Target, G/U mismatch-specific DNA glycosylase: MPDDLPHRLPDQLRANLRLVFVGTAASTRSAKLGHYYAHPGNRFWRALHEAGITPRRYRPDEFAALLALGIGFTDLSKTGAGMDREIARPSFDVIGFRAKIETFRPKTIAFTSKKAASLFYQRPTSALALGRQPTLTGFPAVFVLPSPSGAASGHWTLQPWRELAEWIAPM

Starting binder, a 69-residue minibinder: MLTEEERDAALDRRYMLIDAKVLIEEAEQKGKGPVAEELRKVREAVLNGEIDPESYDKESDRLEKLLNQ

Predicted complex (target, then binder):
Amino acid sequence: MPDDLPHRLPDQLRANLRLVFVGTAASTRSAKLGHYYAHPGNRFWRALHEAGITPRRYRPDEFAALLALGIGFTDLSKTGAGMDREIARPSFDVIGFRAKIETFRPKTIAFTSKKAASLFYQRPTSALALGRQPTLTGFPAVFVLPSPSGAASGHWTLQPWRELAEWIAPM
Amino acid sequence: MLTEEERDAALDRRYMLIDAKVLIEEAEQKGKGPVAEELRKVREAVLNGEIDPESYDKESDRLEKLLNQ
């Protein structure tokens, strides 16, 4: 079997979730492990608990249990496309993402980085603010969160995650 | 009685061990013995409480790149 299959994680979606987290693409490590936000140094899971989104600290291998809390996961990524991996660029499928939102109708979505939000809004990251975004008619509430990755640790702040927690509680 | 900080560290160590196991198995399957040995040293540092998650990520990411060479 070819090892050029996408490193994308399967969506964790069902109808009427309280919240869906939206990243750009699974890292190689996350795809390899089959777990969302799986790098041990990623702040995602600690941030969920510290902000009050989850009632305890979950491990990445417990990601599917968040569906019982009304929380799902997806990414903007498409399957990688090139015949030469060094030339191929990841494809992001914003149209497909919007179709998922129309199908599953979550109450809130949260982009886990300004990069993910930039792809969705078609605006540079410097033009985007963290936190709650202006309302789009017929669309869920939208949050933009600081990236939880270790590479972004120099400007880490929990406050937009706390704002998200207050927005979705309790349903 | 563990503090919240101690519980978090234990969860981090537990998941680092899960991660290391996957990388070591891949290194062995690819015949990358020297990389597998370096990963085992990183795993020992995890077991001994000598490495935090950010440092673990730096080392394991470096070693993972070598698996693809």
């Amino acid at each position: 079997m070819p090892d050029d299959l996408p490193h994308r994680l399967p969506d964790q979606l069902r109808a009427n979730l309280r919240l869906v987290f939206v990243g750009t693409a699974a890292s190689t490590r996350s795809a390899k492990l089959g777990h969302y936000y799986a790098h041990p140094g990623n702040r995602f899971w600690r941030a969920l608990h510290e902000a009050g989104i989850t009632p305890r600290r979950y491990r990445p291998d417990e990601f599917a249990a968040l569906l019982a809390l009304g929380i799902g996961f997806t990414d903007l990524s498409k399957t990688g496309a090139g015949m030469d991996r060094e030339i191929a660029r990841p494809s992001f499928d914003v149209i497909g993402f919007r179709a998922k939102i129309e199908t599953f109708r979550p109450k809130t979505i949260a982009f886990t980085s300004k990069k993910a939000a930039s792809l969705f809004y078609q605006r540079p990251t410097s033009a985007l603010a963290l936190g709650r975004q202006p309302t789009l008619t017929g669309f869920p509430a939208v949050f933009v969160l600081p990236s939880p990755s270790g590479a972004a640790s120099g400007h880490w702040t929990l406050q937009p995650w706390r704002e998200l927690a207050e927005w979705i509680a309790p349903m | 009685m563990l503090t919240e900080e101690e519980r978090d560290a234990a969860l981090d160590r537990r998941y680092m061990l899960i991660d290391a196991k996957v990388l070591i198995e891949e290194a062995e399957q690819k015949g990358k013995g020297p990389v597998a040995e370096e990963l085992r040293k990183v795993r020992e540092a995890v077991l001994n409480g000598e490495i935090d998650p950010e440092s673990y990520d730096k080392e394991s990411d470096r070693l993972e790149k070598l698996l693809n060479q």

The site combines a helical stretch of the target, carrying Arg29, Lys32 and Leu33, with loops around Pro40 and from Arg57 to Asp61. It is rich in positive side chains, and the binder meets it with helices 1 and 3. All structures here, and all reported gains, losses and ties, are computational estimates rather than measurements. Each design is built on the best design so far, initially the starting binder, and compared with it.

The first design changes glutamate 26 to aspartate in helix 1, and predicted affinity goes down. Both acids form a salt bridge with target Lys32, but binder Glu54 loses its bridge to target Arg43, and binder Ser60 its backbone hydrogen bond to target Arg29. The shorter side chain may keep its partner only by shifting the binder. Glu26 stays.

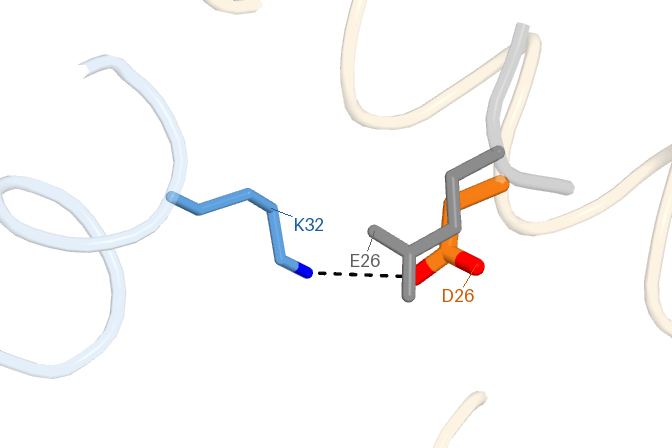
Glutamate 26 to aspartate beside target Lys32, with the old side chain gray, the new one orange and target residues blue. The close-ups each come from a single predicted structure, whose polar contacts are dashed; only those that persist from model to model count as bonds in the text.

Following aspartate 61 to histidine in the binder's helix 3, the modelled complex is much less stable. The aspartate makes a salt bridge with target Arg29 and a hydrogen bond with target His39. With histidine, no reliable binding arrangement emerges, plausibly because the ring is bulkier and lacks the negative charge. Binder Asp61 is retained.

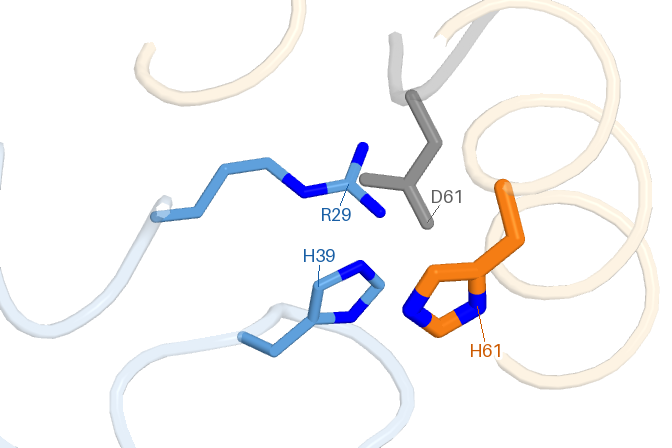
Aspartate 61 to histidine, with target Arg29 and His39.

With leucine 11 to phenylalanine and glutamate 54 to glutamine, predicted binding is severely impaired. Leu11, in helix 1, lies against target Arg57 and Arg59, while Glu54, in helix 3, pairs with target Arg43. The variant cannot be placed with confidence, so added bulk and lost charge remain equally possible causes. Neither substitution is kept.

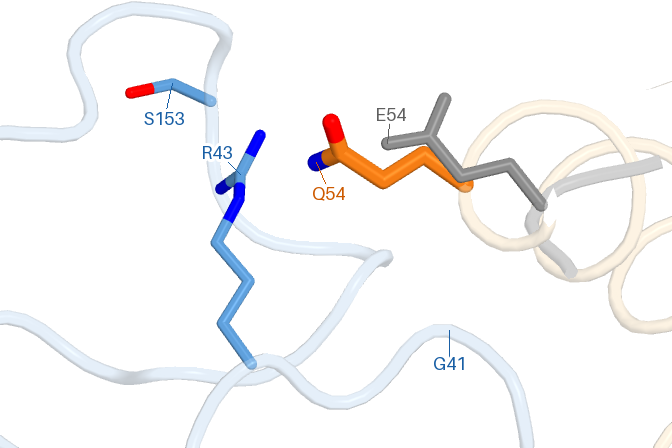
Glutamate 54 to glutamine, with target Gly41, Arg43 and Ser153.

With threonine 3 to serine and serine 60 to valine, the binder is expected to rank far below the best design so far. Loop position 3 has no lasting target contact either way. In helix 3, Ser60 hydrogen-bonds to target Arg29, which valine only grazes, and helix 1 also loses some packing. The missing hydroxyl is the likelier cause, though it is not tested alone. Both substitutions are dropped.

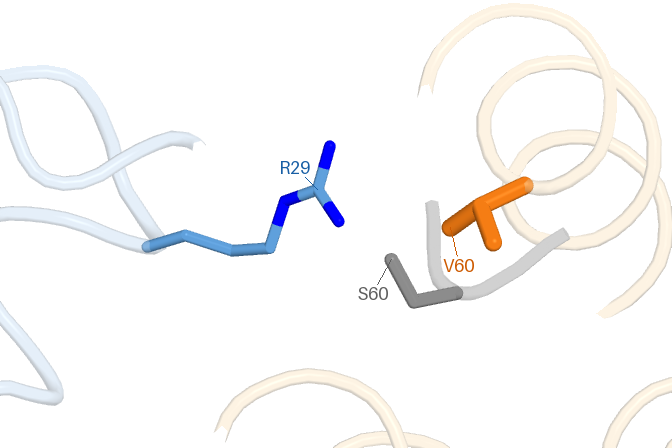
Serine 60 to valine, with target Arg29.

Glutamate 4 to proline with glutamate 64 to leucine gives a binder predicted to be much looser. In helix 1, position 4 loses a faint touch on target His49. In helix 3, Glu64 bridges to target Arg29 and Lys32, whereas leucine merely rests against Lys32. Lost charge pairing could explain the result, although proline may also disturb helix 1. Both glutamates stay.

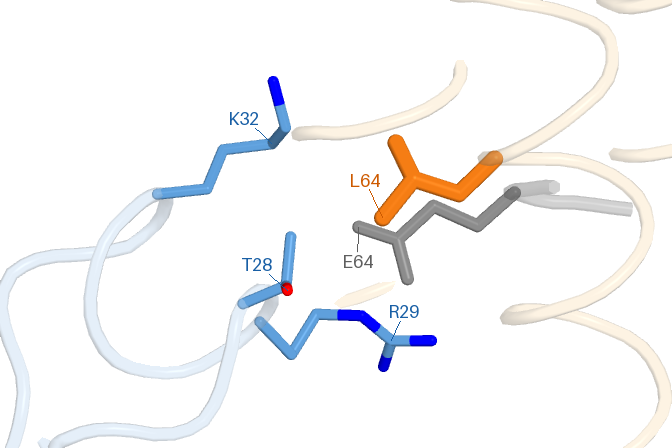
Glutamate 64 to leucine, with target Thr28, Arg29 and Lys32.

For proline 53 to isoleucine with aspartate 57 to alanine, both in helix 3, computed affinity rises. Both positions still lie against target Pro40, but alanine gives up the aspartate's contact with target His39 and its hydrogen bond to the Gly41 backbone. Binder Met16 leaves Pro40, and the Glu54 salt bridge disappears. These losses do not explain the gain, though nonpolar side chains may suit the proline ring. This becomes the best design so far.

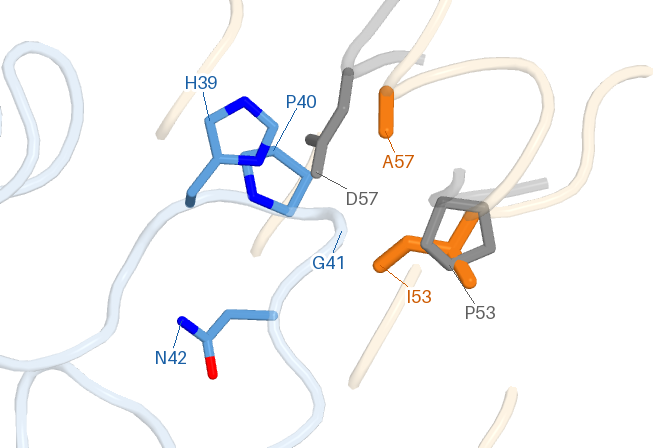
Proline 53 to isoleucine and aspartate 57 to alanine, with target His39, Pro40, Gly41 and Asn42.

Valine 22 to leucine with isoleucine 53 to proline sends predicted affinity sharply down. In helix 1, Leu22 adds target Lys32 to valine's contact with Leu33. The restored proline hardly reaches target Pro40, binder Ala57 loses it, and binder Tyr15 slips from target His35 and Asp61. Either substitution might unseat the binder, so Val22 and Ile53 remain.

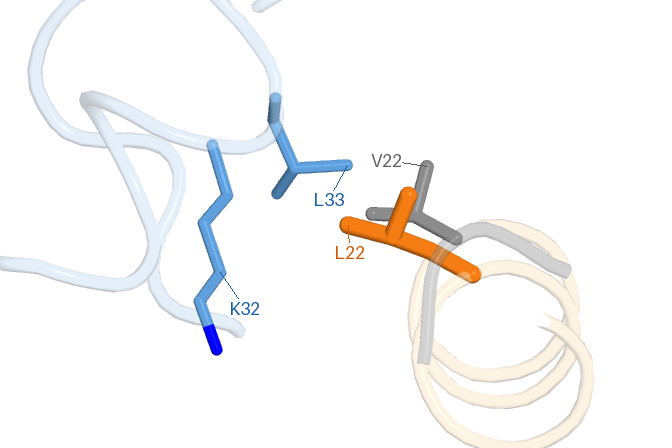
Valine 22 to leucine, with target Lys32 and Leu33.

After glutamate 64 to glutamine, the complex is predicted to be less stable. Glutamine still lies along target Arg29 and hydrogen-bonds to it, but the salt bridges to Arg29 and Lys32 are gone. Since the shape hardly changes, the charge itself appears to matter, which also fits the leucine design. Glu64 is kept.

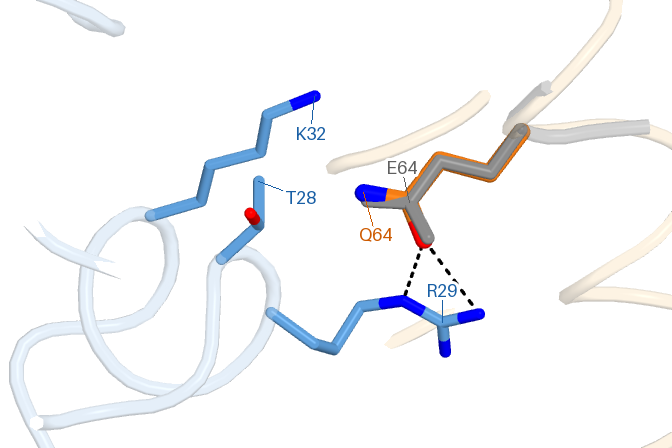
Glutamate 64 to glutamine, with target Thr28, Arg29 and Lys32.

Under isoleucine 53 to methionine and aspartate 61 to tryptophan, modelled binding is greatly weakened. No dependable pose remains to show what replaces Ile53 on target Pro40, or binder Asp61 at target Arg29 and His39. The earlier histidine result points toward position 61, where a ring again replaces a small acid. The pair is discarded.

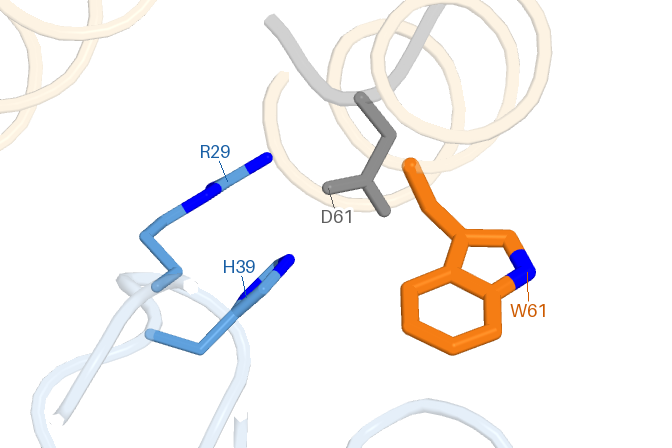
Aspartate 61 to tryptophan, with target Arg29 and His39.

With tyrosine 56 to isoleucine in helix 3, the binder is computed to rank far below the best design so far. Tyrosine sits against target Pro40, while isoleucine makes no consistent target contact. Binder Ile53 also leaves Pro40, and binder Ser60 loses a hydrogen bond to target Arg29. The tyrosine ring probably helps seat this helix, and it stays.

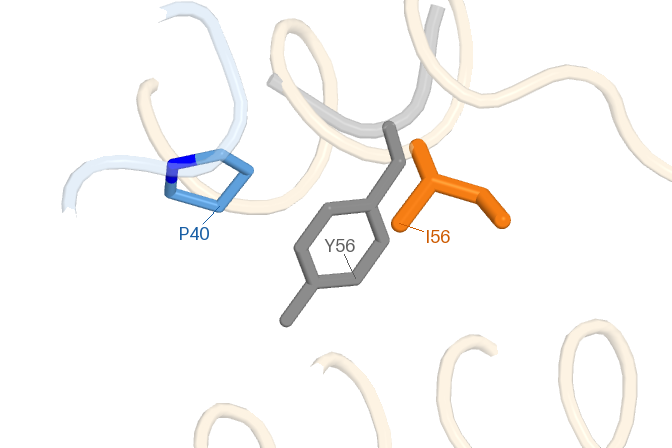
Tyrosine 56 to isoleucine, with target Pro40.

Tyrosine 15 to leucine with serine 60 to tyrosine yields a binder expected to be far looser. Tyr15, in helix 1, spreads across target Leu33, His35, Ala38, Pro60 and Asp61 and hydrogen-bonds to His35. The variant has no trustworthy pose. Losing that surface or crowding target Arg29 with a large ring at binder position 60 could be responsible. Neither is adopted.

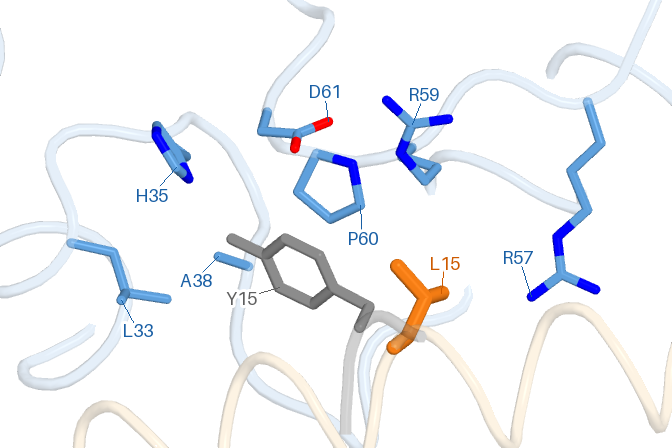
Tyrosine 15 to leucine, with target Leu33, His35, Ala38, Arg57, Arg59, Pro60 and Asp61.

For leucine 11 to isoleucine with arginine 14 to histidine, both in helix 1, predicted affinity climbs. Isoleucine keeps leucine's packing against target Arg57 and Arg59. Histidine still touches Arg59 but no longer places a full positive charge beside it. Relief of repulsion is a reasonable explanation, although the substitutions are not separated. Both enter the best design so far.

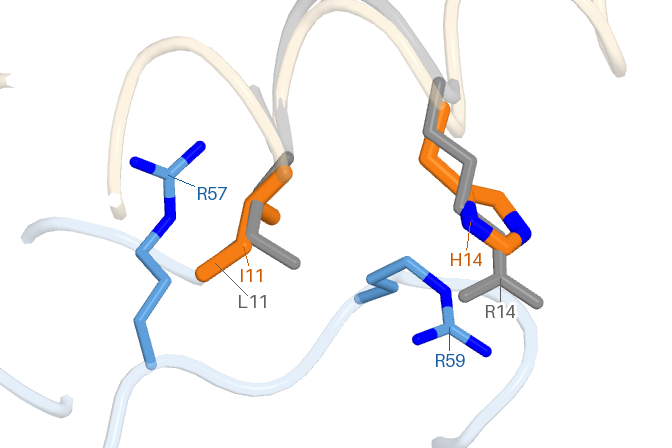
Leucine 11 to isoleucine and arginine 14 to histidine, with target Arg57 and Arg59.

Tyrosine 15 to valine moves computed affinity up. Valine gives up tyrosine's broad footprint and its hydrogen bond to target His35, touching just target Pro40 and Pro60. Binder His14 gains a hydrogen bond to target Asp61, while binder Glu26 and Ala57 lose some packing. The smaller side chain may let helix 1 settle better, which would also make position 60 the stronger suspect in the design that carried Leu15. Val15 is carried forward.

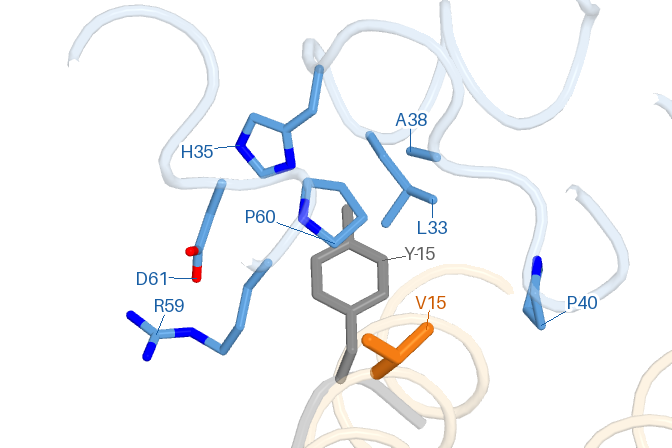
Tyrosine 15 to valine, with target Leu33, His35, Ala38, Pro40, Arg59, Pro60 and Asp61.

Following leucine 23 to asparagine and glutamate 26 to arginine, both in helix 1, the predicted complex is far less stable. Asparagine scarcely meets target Arg29, against which leucine packs. Arg26 turns the salt bridge with target Lys32 into a meeting of like charges, and binder Glu64 loses its bridge to that lysine too. Repulsion and lost packing may both contribute. Leu23 and Glu26 remain.

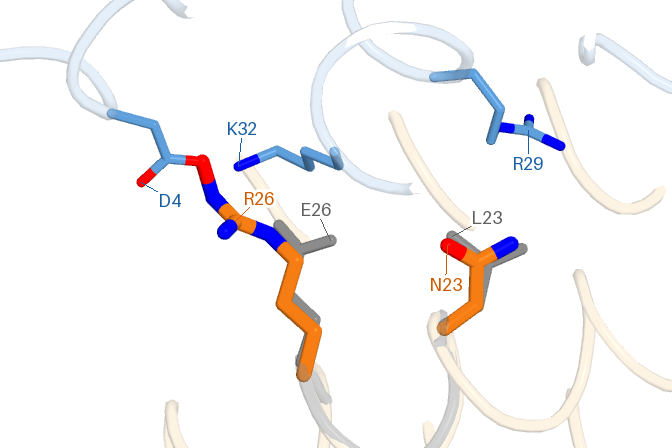
Leucine 23 to asparagine and glutamate 26 to arginine, with target Asp4, Arg29 and Lys32.

With glutamate 4 to glutamine and isoleucine 53 to serine, predicted binding is roughly preserved. Gln4 rests more fully against target His49, while Ser53 only brushes target Pro40 and Gly41. The effects may cancel, or close packing at position 53 may be dispensable. The best design so far is unchanged.

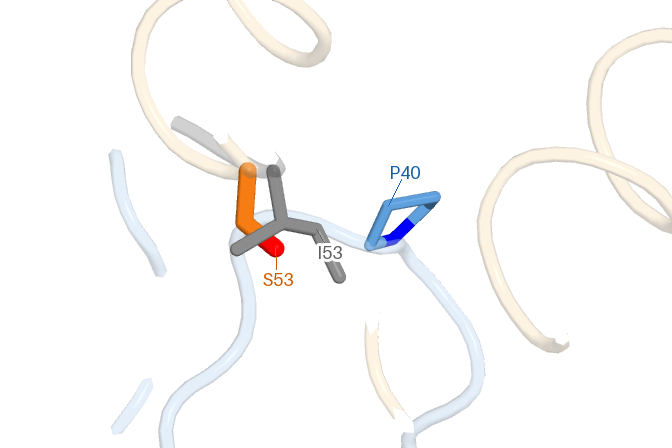
Isoleucine 53 to serine, with target Pro40.

With tyrosine 56 to tryptophan and serine 60 to valine, the binder is expected to rank far below the best design so far. Tryptophan keeps the contact with target Pro40. Valine again loses serine's hydrogen bonds to target Arg29, and binder Asp61 loses its salt bridge there. This implicates position 60 without clearing tryptophan. Neither substitution is kept.

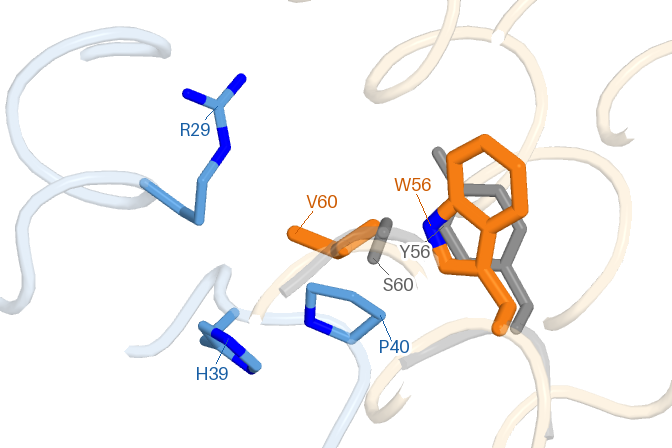
Tyrosine 56 to tryptophan and serine 60 to valine, with target Arg29, His39 and Pro40.

The best design overall carries Ile11, His14, Val15, Ile53 and Ala57. It has a confidently modelled interface and is predicted to bind far better than the starting binder.

Final binder: MLTEEERDAAIDRHVMLIDAKVLIEEAEQKGKGPVAEELRKVREAVLNGEIDIESYAKESDRLEKLLNQ

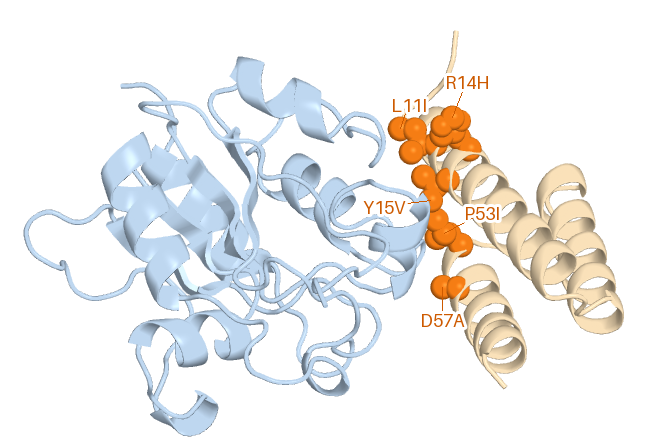
The final complex, with the target pale blue, the binder pale orange and side chains that differ from the start as orange spheres.

The predictions favor a binder that surrounds target Arg29 and Lys32 with acids: Asp19, Glu26, Asp61 and Glu64. Binder Ser60 adds hydrogen bonds to Arg29, and Leu23 lies against it. Binder Asp8 and Asp12 pair with target Arg46 and Arg57, although, like Asp19, they are never varied.

Around target Pro40, the predictions favor the ring of binder Tyr56 and a compact valine at position 15, with Ile53 and Ala57 favored as a pair and position 53 apparently less exacting. Near target Arg59, they favor binder Ile11 with His14 over leucine with arginine. Binder Val22 covers target Leu33.

The predictions argue against shortening Glu26, neutralizing Glu64, putting a ring at binder position 61 or replacing Tyr56 with isoleucine. A larger side chain at binder position 60 and a positive one facing target Lys32 also look worth avoiding, though both appear only alongside other substitutions.